Substitutions in a nanobody against ribosome-binding factor A

The target is ribosome-binding factor A from Erysipelotrichales: MVLKKEKMNNIIQRELSTILQTEVKDPSIGFCTITGVDTTADLSISKIYVSFLNKNTKKSMEALERSKGFIRSLLAKRLTIRKCPELHFVLDTSLEYGNKIDNIIEELNEKGES

The starting binder is a nanobody: QVQLQESGGGVVGPGGSLRLACAFSGRTSDIILTAWFRQTPGEERDFVAAIWGLGDKTSYGDFVEGRFTITRDNAKNTVNLQMNFLKPEDTADYYCAALVFEGSGRSKLYWGQGTQVTVSS

Backbone model:
Amino acid sequence: MVLKKEKMNNIIQRELSTILQTEVKDPSIGFCTITGVDTTADLSISKIYVSFLNKNTKKSMEALERSKGFIRSLLAKRLTIRKCPELHFVLDTSLEYGNKIDNIIEELNEKGES
Amino acid sequence: QVQLQESGGGVVGPGGSLRLACAFSGRTSDIILTAWFRQTPGEERDFVAAIWGLGDKTSYGDFVEGRFTITRDNAKNTVNLQMNFLKPEDTADYYCAALVFEGSGRSKLYWGQGTQVTVSS
Repeated sequence: MVLKKEKMNNIIQRELSTILQTEVKDPSIGFCTITGVDTTADLSISKIYVSFLNKNTKKSMEALERSKGFIRSLLAKRLTIRKCPELHFVLDTSLEYGNKIDNIIEELNEKGES
Repeated sequence: QVQLQESGGGVVGPGGSLRLACAFSGRTSDIILTAWFRQTPGEERDFVAAIWGLGDKTSYGDFVEGRFTITRDNAKNTVNLQMNFLKPEDTADYYCAALVFEGSGRSKLYWGQGTQVTVSS
């Protein structure tokens, strides 16, 4: 049997990506995309790695966190309804780029005074 | 798994127009989004525009100010950037990028090699 968490990771990534495309209207979130999902073995918590194409990622993360309940409720409707894991959003600073552009942008945003 | 090739760059006068194209090959059915970035010497890449691989939702960098339009042509496996009212400040290397599902809850960002746009009087 394929590991439940790996199948759940794939489903969650695809469904959350659709939700972000079609259901979330808050412009403060910016252009948020999901680069990875790690779900616990008991399927209770999913760590959702996100990346933003806009520069102000801290503001975007805060807006995303404010919408978490709404996003989770939409995800629950799309899953098989038995369990919807708690969502933990994490800014993806380890995304594999040829030149690490997203990491550089995030460092600049976090260190804006340096 | 996915290869991107930009085209359509060139030299144009201020106020002119150019149409950039990004052609995809390889495993194109798993593209989450396509985006354009630009880079001037000594600067970081700036976000220009993005379009989802599913649906037509778009986003633009603030400096675009309604002058550029990103569109997707699924029949040709291309994404186009129509650039109008070009200014000297738009001079840069323009890169397309695609975010692609890799399976097991992972995705990867692929880049093209870039196309130069020069706006000069």

Numbering runs sequentially along each chain, with no antibody scheme applied. The target site includes a helix bearing N9, Q13, R14 and Q21, a loop bearing F31, the strand from C32 to V37, and a loop around L53. The binder's CDR1 forms a salt bridge with R14, CDR2 covers Q21 and F31, and CDR3 hydrogen-bonds along the strand. All structures and outcomes here are computed rather than measured, and real binding may differ.

With K57Q in the binder's CDR2, binding is predicted to improve. The lysine hydrogen-bonds to the backbone of target L20 and V24 and lies against Q21, whereas the glutamine rests on target F31. Binder L33 loses its own contact with that ring, while binder L54 and F101 gain contacts with target T18 and S17. A shorter, neutral side chain may let the loops settle better against the helix. This variant becomes the running best.

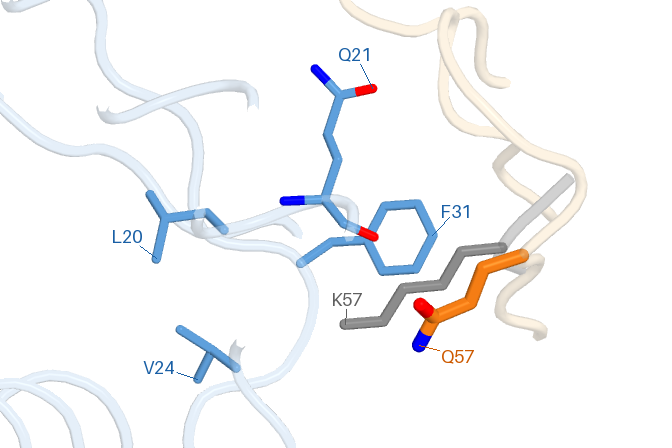
K57Q with target L20, Q21, V24 and F31, showing the old side chain in gray, the new one in orange and the target's residues in blue. These views use one predicted model apiece and draw its polar contacts as dashes; the description keeps to bonds found in a majority of the models.

For G105T, in CDR3, the computed verdict is strongly detrimental. The glycine makes a main-chain hydrogen bond with target V37, and with threonine the binder can no longer be placed reliably on the target. Any residue could in principle make that bond, so the trouble is probably lack of room, or a backbone conformation that suits only glycine.

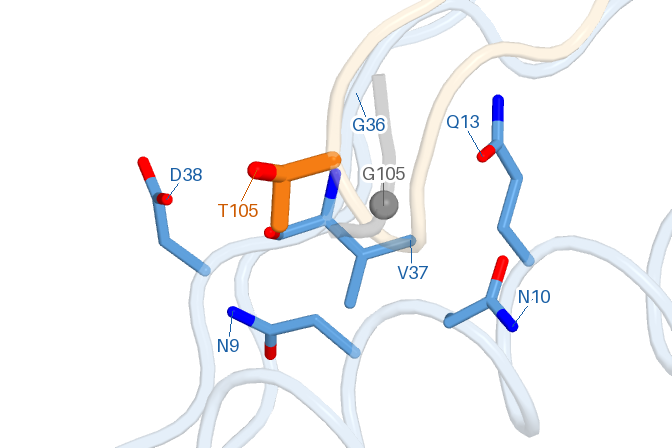
G105T laid onto the earlier design's pose, with target N9, N10, Q13, G36, V37 and D38.

If the binder instead undergoes G105K, the complex is expected to form far less readily. Again the pairing with target V37 gives way to an uncertain placement. Lysine is flexible and has no beta branch, so threonine's particular shape is unlikely to be the whole problem.

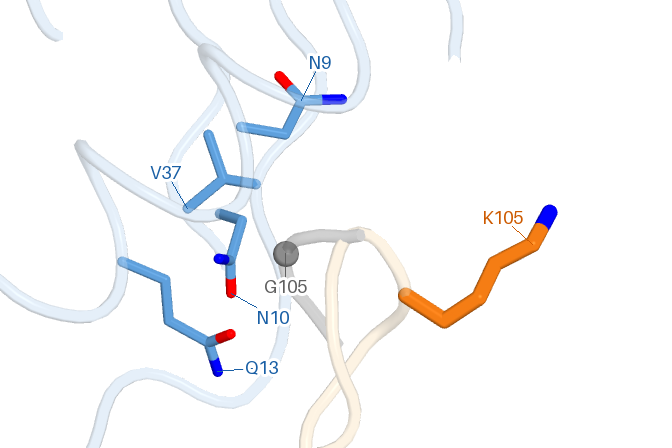
G105K laid onto the earlier design's pose, with target N9, N10, Q13 and V37.

Against the running best, the predicted outcome of S107T is a loss. This CDR3 serine hydrogen-bonds to the backbone of target I34 and pairs its main chain with T35, while threonine only grazes Q13 and I34. Other contacts go too, including the salt bridge from binder D30 to target R14. The hydroxyl is still there, but the added methyl may keep it from sitting close to the strand.

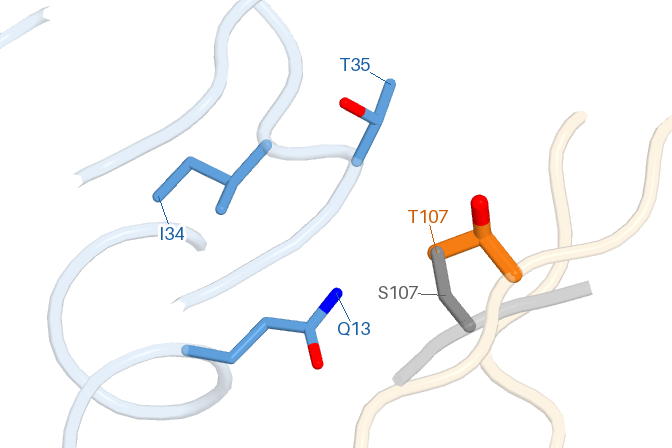
S107T with target Q13, I34 and T35.

Together, W52Q in CDR2 and S104N in CDR3 raise the predicted affinity by a large margin. The tryptophan lies across target Q21, F31 and T33. Glutamine keeps the contacts with Q21 and F31 and adds hydrogen bonds to Q21 and the backbone of C32. At binder position 104, serine only brushes the target, whereas asparagine reaches E6 and hydrogen-bonds to N9. The backbones of binder I32 and G55 also gain bonds to target Q21, although the salt bridge from binder R106 to target D38 is among the contacts lost.

An amide can both donate and accept hydrogen bonds, which plausibly suits both polar patches, but the credit cannot be divided between the substitutions. Both join K57Q in the new running best.

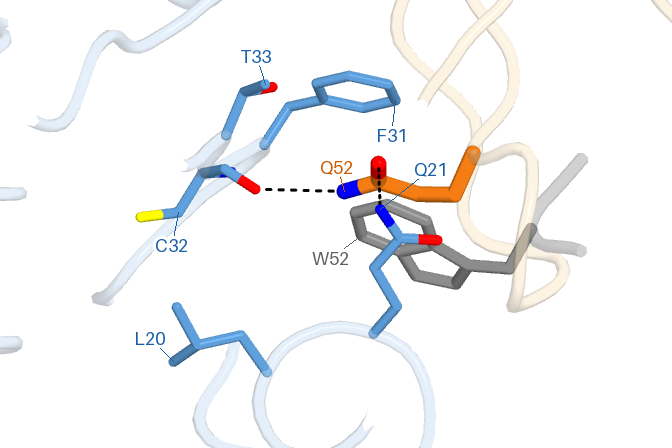
W52Q with target L20, Q21, F31, C32 and T33.

For modelled binding, G55S in CDR2 is inconsequential. The glycine's backbone bonds to target Q21, while the serine lies against Q21 and bonds to that residue's backbone. This looks like an even trade, and the running best keeps glycine.

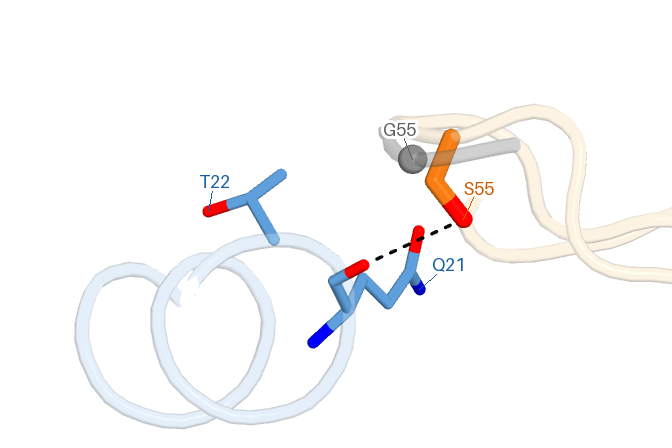
G55S with target Q21 and T22.

If L33F and S107A are introduced, binding is predicted to weaken. In CDR1, the leucine touches target T33, and phenylalanine extends this to F31, L53 and L95. Alanine, however, lacks the hydroxyl that bonds binder S107 to the backbone of target T35, and binder Q52 loses its hydrogen bonds too. The wider hydrophobic contact does not rescue the pair. Losing the serine is a plausible cause, given S107T, but the ring may also contribute.

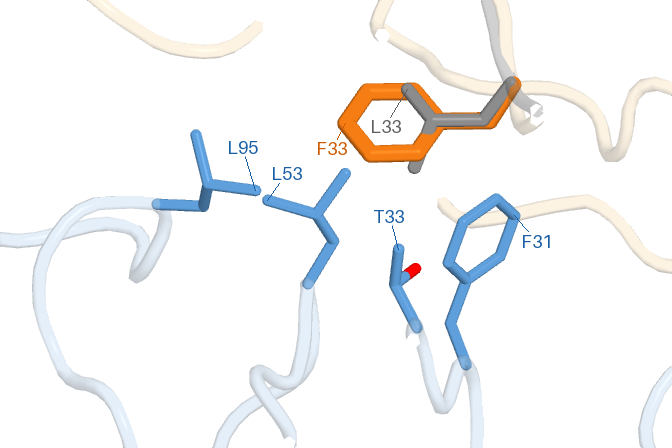
L33F with target F31, T33, L53 and L95.

The computed verdict on G53L with F101L is strongly detrimental. In CDR2, the glycine's backbone bonds to target Q21, which leucine hardly reaches. In CDR3, the phenylalanine spans target Q13, R14 and S17, and leucine retains only Q13. Binder N104 also lets go of target E6 and N9, although binder S107 gains contacts. A flat ring probably covers this helix face better than leucine, but either substitution could be responsible.

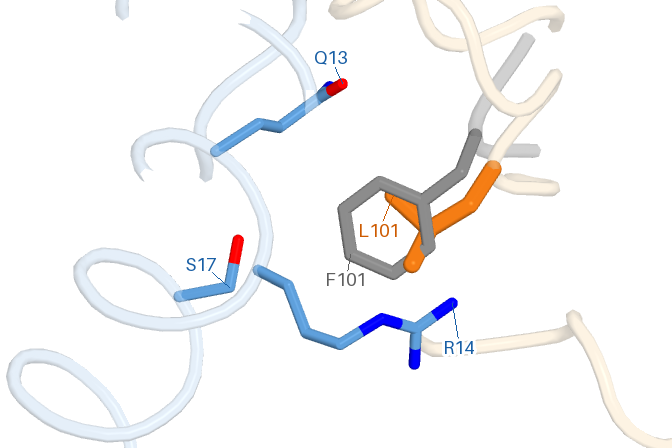
F101L with target Q13, R14 and S17.

With G103P, the complex is expected to form less readily. This CDR3 glycine skims target N10, the proline skims E6, and binder S107 gains a contact with target T35. The contacts do not explain the loss. Proline may restrict the loop just before the segment that meets the target strand.

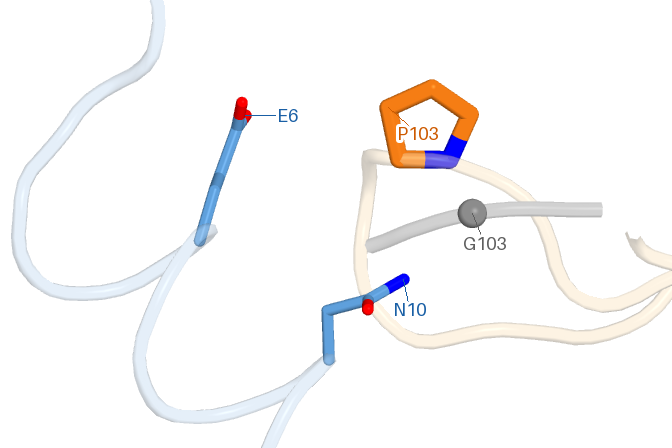
G103P with target E6 and N10.

Relative to the running best, G105H comes out as a large predicted loss. Where glycine pairs with target V37, histidine leaves no trustworthy model of the complex. Side chains of very different shape and charge behave alike here, suggesting that having a side chain at all is the difficulty.

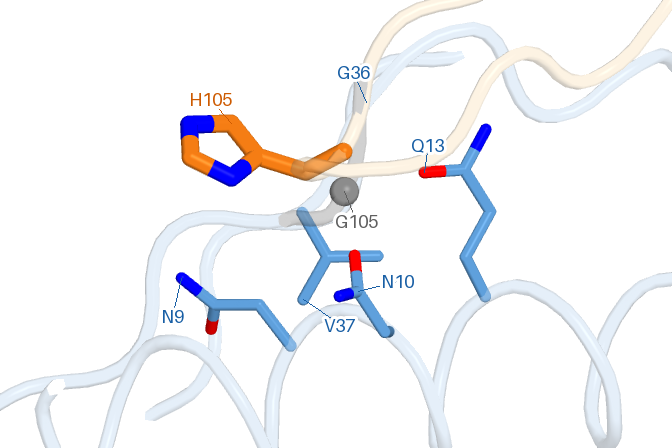
G105H laid onto the earlier design's pose, with target N9, N10, Q13, G36 and V37.

G53R leaves the predicted affinity about unchanged and is not carried forward. The backbone bonds from binder positions 53 and 55 to target Q21 disappear, and the arginine makes only a glancing contact there. In exchange, binder L54 trades target S17 for T22, and binder N104 gains a backbone bond to target N10. Binder position 53 can evidently take a large side chain, which points toward F101L in the earlier pair, without proving it.

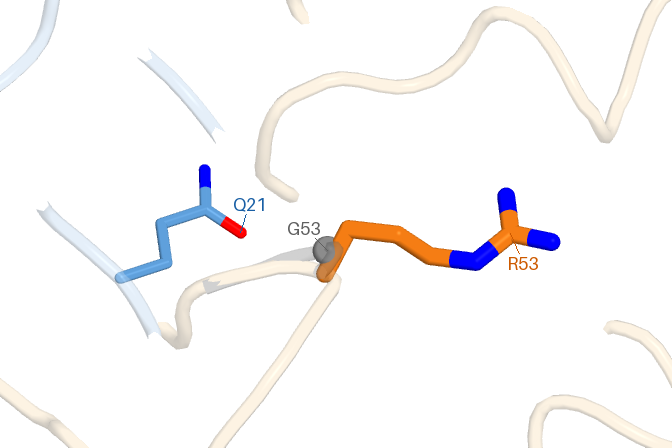
G53R with target Q21.

For modelled binding, Q52R is harmful. Like the glutamine, arginine lies against target Q21 and F31 and bonds to the backbone of C32, but it makes no hydrogen bond to Q21. Binder I32 also loses its bond to Q21, and binder L54 comes away from target S17 and Q21. The longer, charged side chain probably fits this cluster less well than a compact amide.

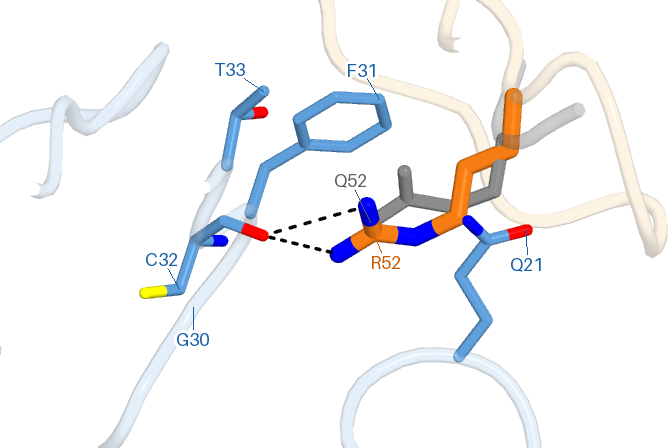
Q52R with target Q21, G30, F31, C32 and T33.

If T28V is introduced into CDR1, binding is expected to stay about the same. Neither residue makes a lasting contact with the target, and the running best keeps threonine. Binder Q52 loses its hydrogen bonds in this model at no apparent cost, so those bonds alone should not be used to explain an outcome.

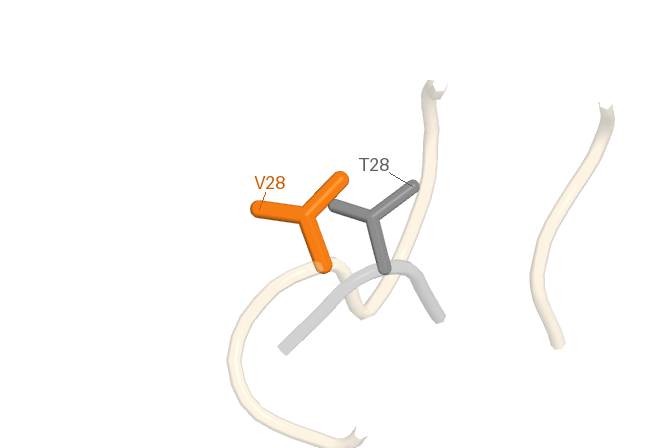
T28V, with no target residue close enough to be drawn.

For T58Y, in CDR2, the computed verdict is detrimental. Both threonine and tyrosine sit at the fringe of target F31, so the larger ring adds no real packing. Binder Q52 loses its bond to target Q21, and binder L54 leaves target S17 and Q21, while binder N104 gains a bond to target N10. The effect seems indirect, perhaps through the set of the CDR2 loop.

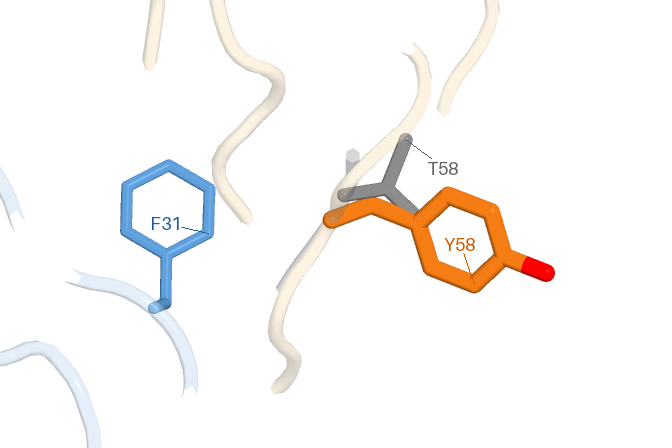
T58Y with target F31.

If the binder undergoes S59T and L99N, the complex is predicted to form far less readily. The CDR2 serine rests on target F31 and bonds to the backbone of target L53, and threonine keeps only the F31 contact. In CDR3, both leucine and asparagine make only light contact around target T33 and T35. The binder shifts on the target, and its Q52 loses its hydrogen bonds. The added methyl might crowd the interface, or the leucine might be needed to support CDR3, but this variant cannot separate the two.

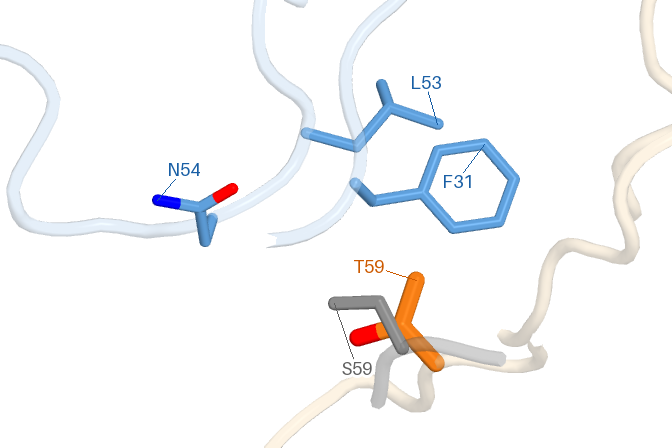
S59T with target F31, L53 and N54.

Compared with the running best, L33R with G105N is a large predicted loss. The leucine touches target T33 and the glycine pairs with target V37, but the variant has no dependable placement from which to read new contacts. Judging from the other substitutions at binder position 105, losing glycine could be enough, so this says little about the arginine.

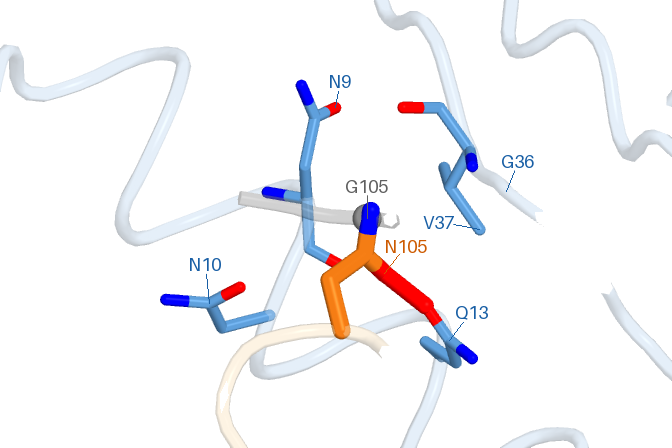
G105N laid onto the earlier design's pose, with target N9, N10, Q13, G36 and V37.

The best design overall carries K57Q, W52Q and S104N. It is predicted to bind far better than the start, and its interface is modelled with confidence. Its sequence is: QVQLQESGGGVVGPGGSLRLACAFSGRTSDIILTAWFRQTPGEERDFVAAIQGLGDQTSYGDFVEGRFTITRDNAKNTVNLQMNFLKPEDTADYYCAALVFEGNGRSKLYWGQGTQVTVSS

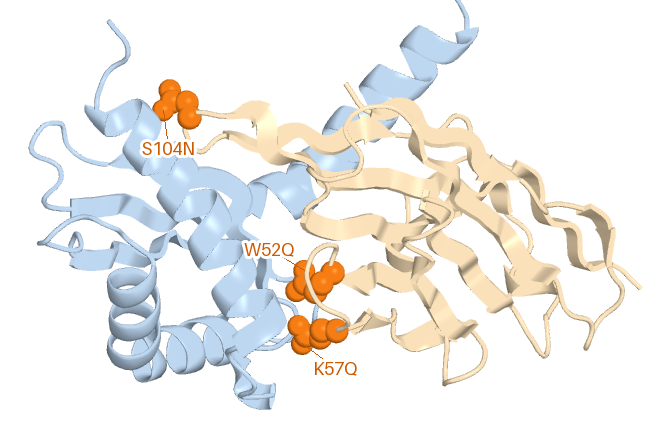
The whole final complex, with the target in pale blue, the binder in pale orange and the side chains that differ from the start as orange spheres.

For this target, the predictions favor a CDR3 that lies close along the strand, with glycine at binder position 105 opposite target V37 and serine at binder position 107 beside target T35. Along the target helix, the favored design has an aromatic F101 over Q13, R14 and S17, an acidic D30 against R14, and an amide, N104, reaching N9. Around target Q21 and F31, the predictions favor neutral glutamines at binder positions 52 and 57, with S59 bonding to the backbone of target L53. The support for F101, N104 and S59 comes from paired substitutions, and that for D30 from contacts alone.

Binder positions 28, 53 and 55 tolerate some change without predicted gain. The predictions argue most strongly against any side chain at binder position 105, and also against threonine at 107, proline at 103, arginine at 52 and tyrosine at 58.